The target is an N-terminal E2 ubiquitin-conjugating enzyme from Protostomia.

Target sequence: MEINCNPFRQWRVDVIGAAGTLYEGEKFSLQFRFTQQYPFNSPEVMFVGENIPVHPHVYSNGHICLSILSEDWTPALSVQAVCLSILSMLSSAREKKRPPDNALYVRTCNKNPSKTRWWFHGKSPSK

Starting minibinder sequence: GKVINYTIDELISYLDKLSKLNKSGERKRHEEIFKKILRRKGSRIEIKIYDENGELAKKFIKSRN

Modelled complex:
């Protein structure tokens, strides 16, 4: 909602689930928000709209757990490359389920999806 | 808004650029996934990118038939 008034550039991307995958024919929308640090930092990317895919790396608020959106980001990655990686992530799913920490994550998350780290799910690193 | 058709080789070349940033074999995983998708008759990879003005920015990808 607030993202429509964000002063940074925002792009919308529509993807369609590939034939032969769990998401065949489903239409999903992504929002890219290009911050002032782009391209040195990743764009902020999340699923938006009424159809957020149920996937082990996609939180119910649309946030995406994908390493190229955080620690593996490089300025050489294009919007198209990011979108292809997200489609690959969806296409590789063997079951439609949320991440095991979904409820906790959604309650406590940072609003900035690029700060979603691929971290030890449900456990502190010190334990 | 240009239609871009990838051959398998072009897609693999594009994924090679991605894989230079992955340490866990992500290129091979992506390659296998997209090869399976594009092998199906009539299948395609479809991505429509809209800029901040709501205009179709110049890239989407179709399967090769």
């Amino acid at each position: 909602m607030e993202i429509n008034c964000n002063p940074f550039r925002q792009w919308r991307v529509d993807v369609i689930g590939a034939a032969g995958t769990l998401y065949e024919g489903e239409k999903f929308s992504l929002q890219f928000r290009f911050t002032q640090q782009y391209p040195f930092n990743s764009p902020e990317v999340m699923f938006v709209g009424e159809n957020i895919p149920v996937h082990p790396h996609v939180y119910s608020n649309g946030h995406i757990c994908l390493s190229i959106l955080s620690e593996d980001w490089t300025p050489a990655l294009s919007v198209q490359a990011v979108c292809l990686s997200i489609l690959s992530m969806l296409s590789s799913a063997r079951e439609k389920k949320r991440p095991p920490d979904n409820a906790l994550y959604v309650r406590t998350c940072n609003k900035n999806p690029s700060k979603t780290r691929w971290w030890f799910h449900g456990k502190s690193p010190s334990k | 808004g240009k239609v871009i058709n990838y051959t398998i080789d072009e897609l693999i070349s594009y994924l090679d650029k991605l894989s230079k940033l992955n340490k866990s074999g992500e290129r091979k995983r992506h390659e296998e996934i997209f090869k399976k998708i594009l092998r199906r008759k009539g299948s395609r990879i479809e991505i429509k990118i809209y800029d901040e003005n709501g205009e179709l920015a110049k890239k989407f990808i179709k399967s090769r038939n």

All structures and binding effects here are computational predictions, not experimental measurements.

True or false: K17R/E52D weakens the starting design's predicted binding.

Prediction: True, so the start remains the parent sequence, the best design so far. Binder Lys17 grazes target Ala76, while binder loop residue Glu52 rests against target Arg9 and hydrogen-bonds to Trp11. The variant cannot be placed reliably on the target, and neither swap can be blamed individually.

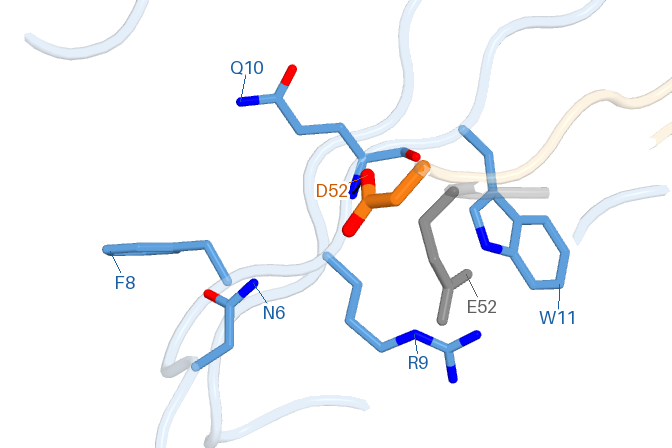
E52D is shown near target Arg9 and Trp11, with the old side chain gray, the new one orange and target residues blue. Dashes in these pictures mark polar contacts in a single prediction; the text goes by what most predictions agree on, which may be fewer bonds.

Is the N22V/K62Y variant worth pursuing for predicted binding?

Prediction: Yes, it binds far better in the model and becomes the parent sequence. Binder loop residue Asn22 only skims target Ser67, Ile68 and Asp72, whereas Val22 packs against target Leu77. In the binder's third strand, Lys62 has no steady partner, but Tyr62 hydrogen-bonds to target Gln80 and meets Leu84. Covering these leucines plausibly helps, though the swaps come together and the binder also shifts position.

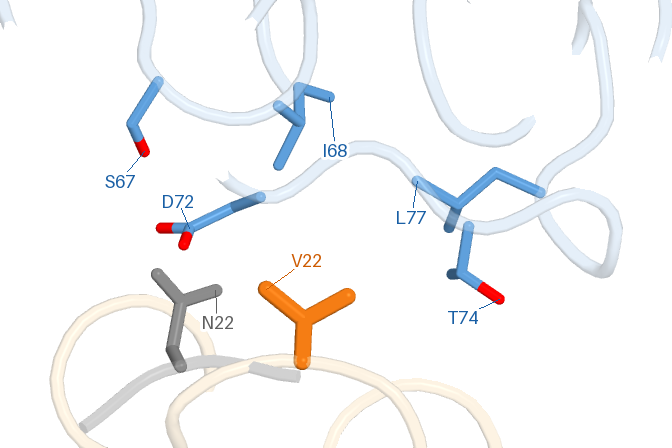
N22V is shown near target Ile68, Asp72 and Leu77.

Is D51V/E52D a gain-of-affinity change in the model?

Prediction: No, computed affinity is about unchanged, and the parent sequence stays. Binder loop residues Asp51 and Glu52 have little hold on the target. Val51 now reaches target Trp11, and Asp52 contacts target Arg9 and hydrogen-bonds to the Gln10 backbone. These added contacts bring no evident benefit.

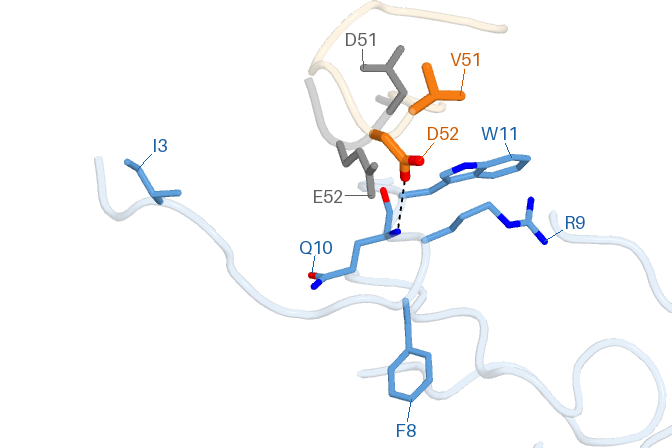
D51V/E52D is shown beside target Arg9, Gln10 and Trp11.

Imagine a variant differing from the parent sequence only by I47V. How would its predicted affinity compare?

Prediction: Comparable affinity is expected, so Ile47 stays. From the binder's second strand, it touches target Val15, Cys83, Leu84 and Leu87. The shorter valine keeps only the first two, suggesting that this hydrophobic patch tolerates slightly less bulk.

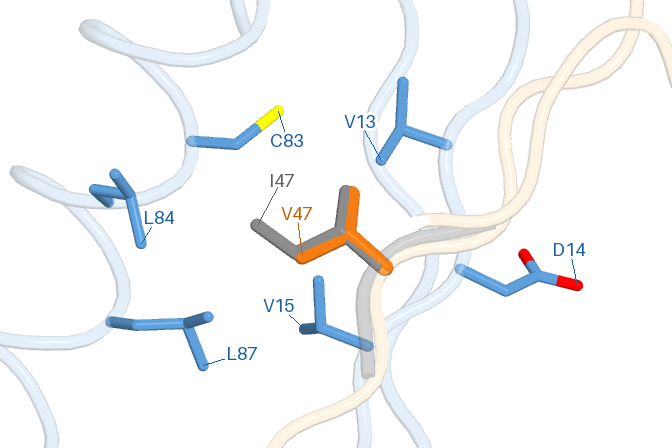
I47V is shown among target Val15, Cys83, Leu84 and Leu87.

Does L11H improve predicted binding?

Prediction: No, modelled binding is far worse, and the swap is dropped. Leu11, in the binder's first helix, lies against target Leu84. With histidine, no dependable binding arrangement emerges, perhaps because a polar ring suits this greasy contact poorly.

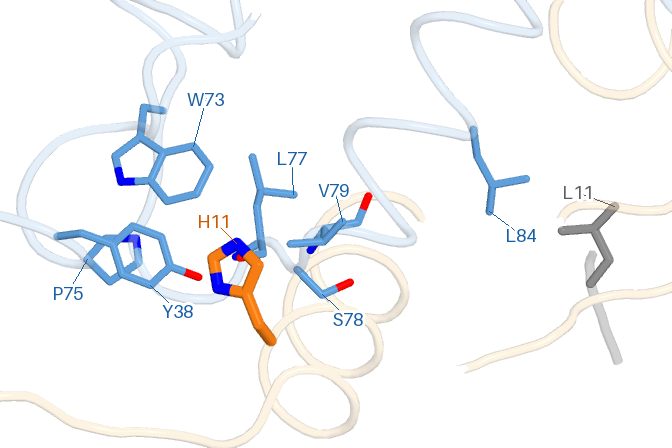
L11H is overlaid on the earlier pose, near target Leu77, Val79 and Leu84.

Y6S/H30Y: keep or toss, going by predicted binding?

Prediction: Toss; computed binding worsens greatly. In the binder's first strand, Ser6 loses tyrosine's faint contact with target Gln80. In its second helix, His30 contacts target Ser85 and Ser88 and hydrogen-bonds to the latter, while Tyr30 retains only the Ser88 packing. The lost bond may matter, but either swap could be responsible.

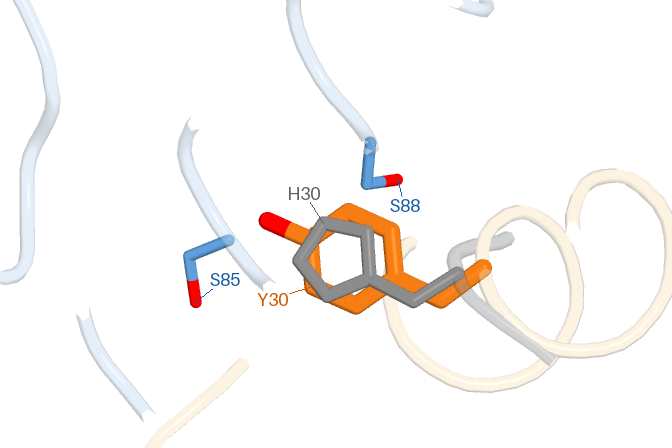
H30Y is shown beside target Ser85 and Ser88.

True or false: R27L/A57L weakens predicted binding.

Prediction: False, modelled binding strengthens, and both swaps enter the parent sequence. In the binder's second helix, Leu27 gives up arginine's hydrogen bond to target Ser85, and binder His30 gains one there. In the third strand, Leu57 reaches target Trp11, where alanine has no steady contact. Hydrophobic packing against the indole ring is a plausible benefit, although neither swap is tested alone.

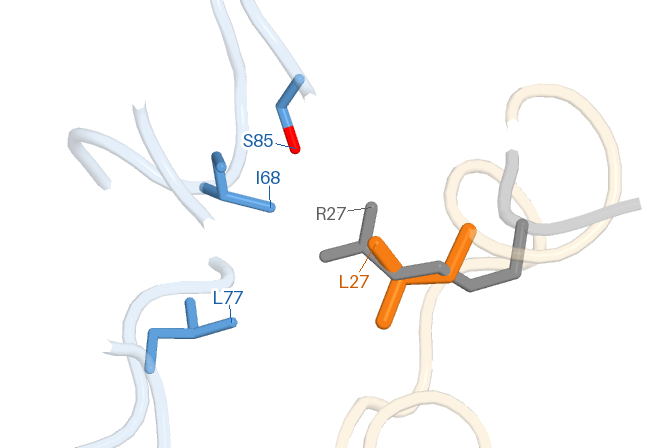
R27L is shown near target Ile68, Leu77 and Ser85.

Is the L27S variant worth pursuing for predicted binding?

Prediction: Yes, it is expected to bind better and becomes the parent sequence. Binder Leu27 only brushes target Ser85, and Ser27 only brushes target Leu66 and Ile68. Nearby, binder Leu21 gains target Leu77, binder Val22 moves from Leu77 to Ile68, and binder Ser24 hydrogen-bonds to target Ser67. A small polar residue may let the neighboring loop settle, outweighing binder Tyr14's lost contacts with target Ser78 and Gln80.

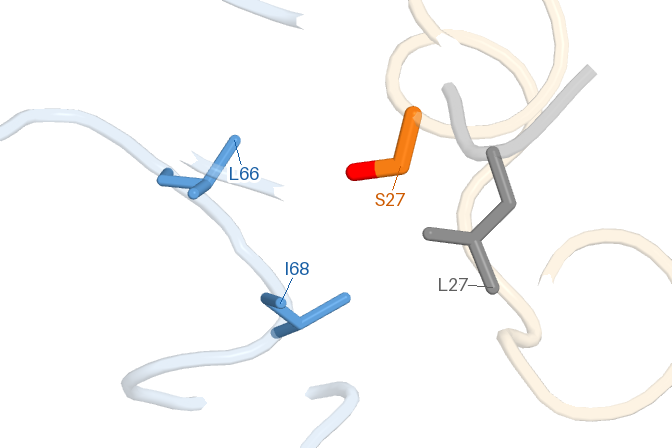
L27S is shown near target Leu66 and Ile68, with the old binder overlaid on the new pose.

Is L18E/L57F a gain-of-affinity change in the model?

Prediction: No, computed affinity falls sharply, and both swaps are dropped. Binder position 57 still meets target Trp11. In the binder's first helix, Glu18 stays loosely beside target Leu77 and Ala81 but loses leucine's light touch on Leu84 and Ser85. The contacts just gained by binder Leu21, Val22 and Ser24 disappear. A charge near hydrophobic surface may be costly, though the bulkier Phe57 could also contribute.

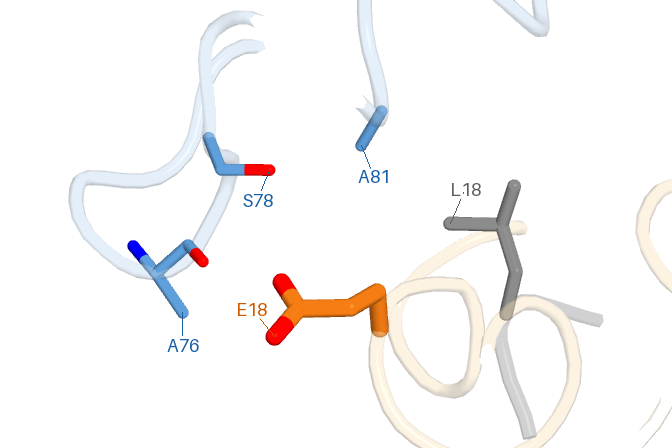
L18E is shown near target Ser78 and Ala81, with the old binder overlaid on the new pose.

Imagine the parent sequence carrying E52D/F60M. How would its predicted affinity compare?

Prediction: Roughly equal in the model, so neither swap is adopted. Binder Asp52, like glutamate, hydrogen-bonds to the target's Gln10 backbone. In the binder's third strand, Met60 replaces phenylalanine against target Gln80. Both replacements appear to do the old jobs adequately.

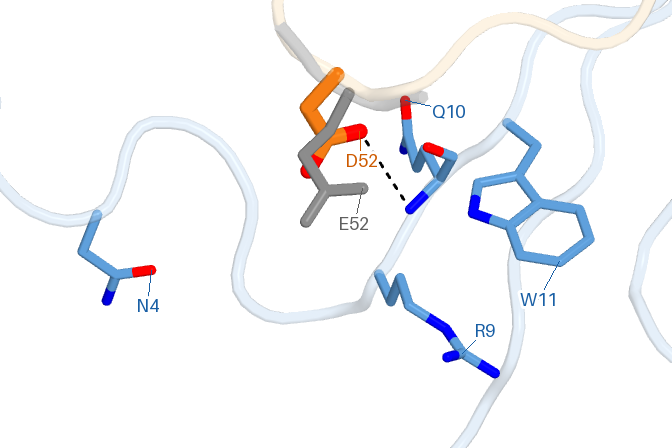
E52D is shown beside target Arg9, Gln10 and Trp11.

Does H30D/E31Y improve predicted binding?

Prediction: No, its computed effect is roughly neutral, and the parent sequence stands. In the binder's second helix, Asp30 preserves histidine's contacts with target Ser88, Met89 and Ser92, adding a hydrogen bond to Ser92. Binder Tyr31 keeps glutamate's hydrogen bond to target Ser85 and adds packing against Ser85 and Ser88. Contacts lost by binder Leu21 and Val22 may offset these gains.

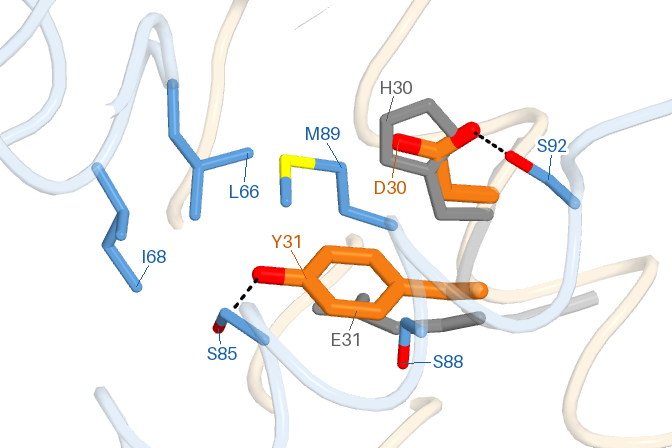
H30D/E31Y is shown along target Ser85, Ser88, Met89 and Ser92.

H30L: keep or toss, going by predicted binding?

Prediction: Toss; modelled binding is much worse. Binder Leu30 touches target Ser85 and Ser88 but loses histidine's reach to Met89 and Ser92, and binder Ser24 releases target Ser67 and Asp72. Histidine's shape and polarity may fit this serine-rich helix face better.

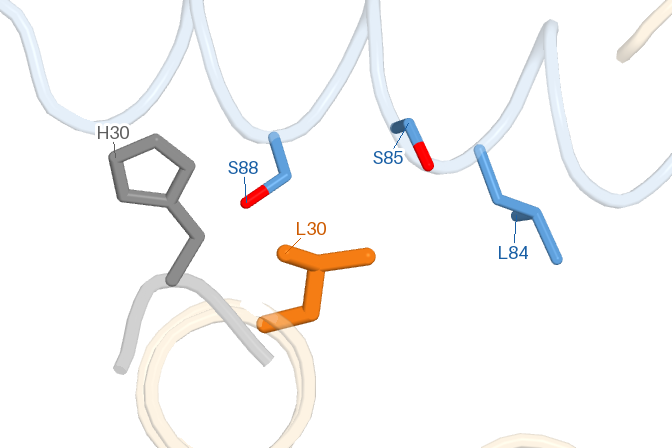
H30L is shown near target Ser85 and Ser88, with the old binder overlaid on the new pose.

True or false: H30V/I33L weakens predicted binding.

Prediction: True, weaker binding is expected, and the variant is set aside. Of histidine's partners, binder Val30 retains only target Ser88. One helical turn along, Leu33 adds target Ser88 and Ser91 to isoleucine's Ser92 contact. That broader packing may fail to make up for losing histidine, though the two effects are not separated.

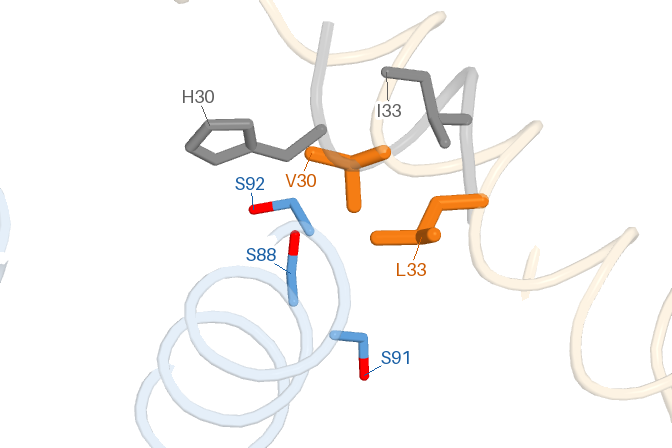
H30V/I33L is shown near target Ser88, Ser91 and Ser92, with the old binder overlaid on the new pose.

Is the H30D variant worth pursuing for predicted binding?

Prediction: No, it binds far worse in the model, so His30 stays. The binder's histidine lies against target Ser88, Met89 and Ser92, whereas aspartate alone yields no trustworthy placement. Since H30D/E31Y is neutral, binder Tyr31 apparently compensates, perhaps through its extra packing. A swap tolerated in a pair need not be tolerated alone.

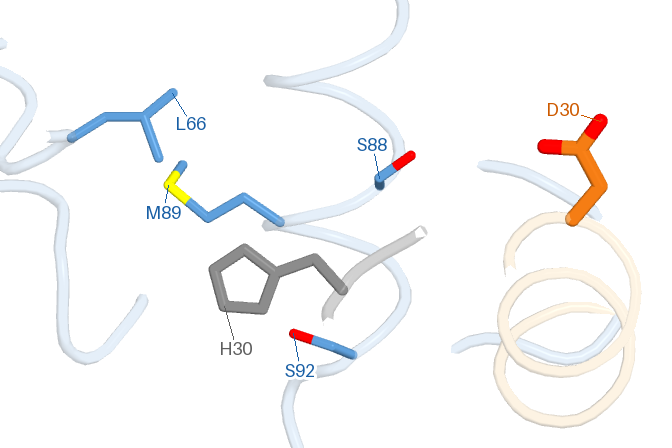
H30D is overlaid on the earlier pose, near target Ser88, Met89 and Ser92.

Is K48R/F60L a gain-of-affinity change in the model?

Prediction: No, expected affinity barely moves, and neither swap is kept. In the binder's second strand, Arg48 loses lysine's packing against target Asp14 and its proximity to the like-charged target Lys27, possibly an even trade. The backbone hydrogen bond to Asp14 persists, and binder Leu60 still meets target Gln80.

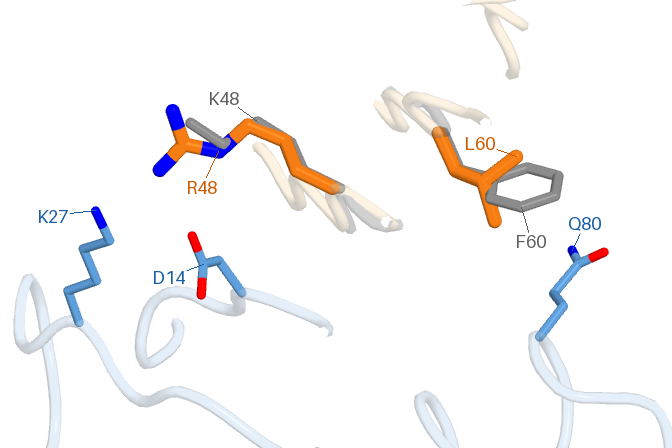
K48R/F60L is shown with target Asp14, Lys27 and Gln80.

Imagine adding only Y50N/F60S to the parent sequence. How would its predicted affinity compare?

Prediction: Computed affinity is similar, so the parent sequence is retained. In the binder's second strand, Asn50 loses tyrosine's packing against target Arg12 and Asp14 but keeps the backbone hydrogen bond to Arg12. Binder Ser60 scarcely reaches target Gln80, phenylalanine's partner. Both rings seem dispensable, perhaps because the strand pairing survives.

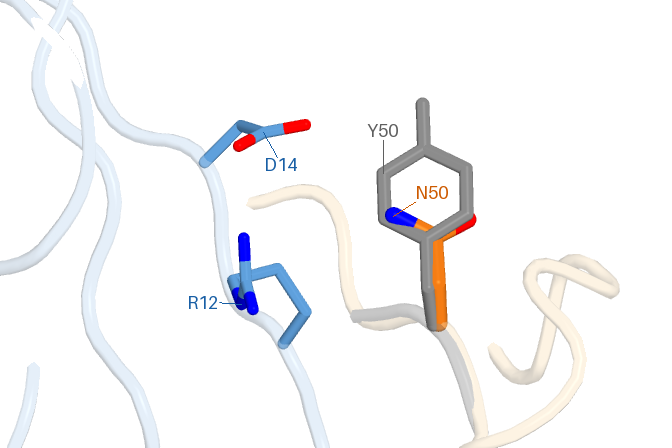
Y50N is shown beside target Arg12 and Asp14.

The best design overall carries N22V/R27S/A57L/K62Y and is predicted to bind far better than the start.

Final sequence: GKVINYTIDELISYLDKLSKLVKSGESKRHEEIFKKILRRKGSRIEIKIYDENGELLKKFIYSRN

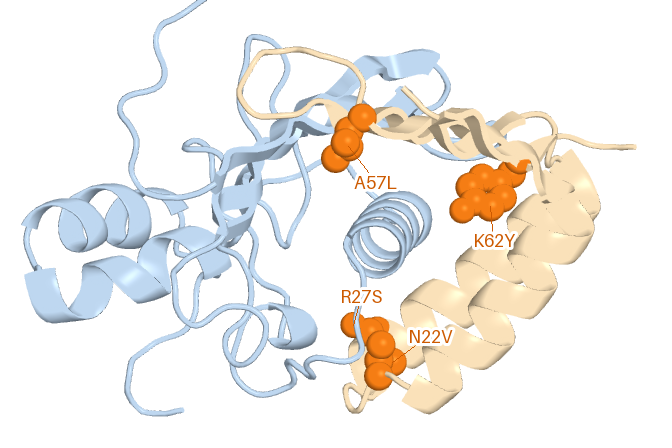
The final complex is shown with the target pale blue, the binder pale orange and side chains differing from the start as orange spheres.

The predictions favor a binder that pairs its backbone at positions 48 and 50 with target Asp14 and Arg12, and covers the target helix around Leu84 and Leu87 with hydrophobic side chains, including Leu11, Phe34 and isoleucine or valine at 47. They favor binder His30 against target Ser88, Met89 and Ser92, and a small serine over leucine at binder position 27. Binder Val22 near target Ile68, Tyr62 at target Gln80 and Leu57 on target Trp11 also belong to the favored design, though each arrives in a paired swap.

Binder positions 48, 50 and 60 tolerate the replacements tried. The predictions argue against histidine at 11, against replacing His30 without compensation and, less certainly, against a negative charge at 18.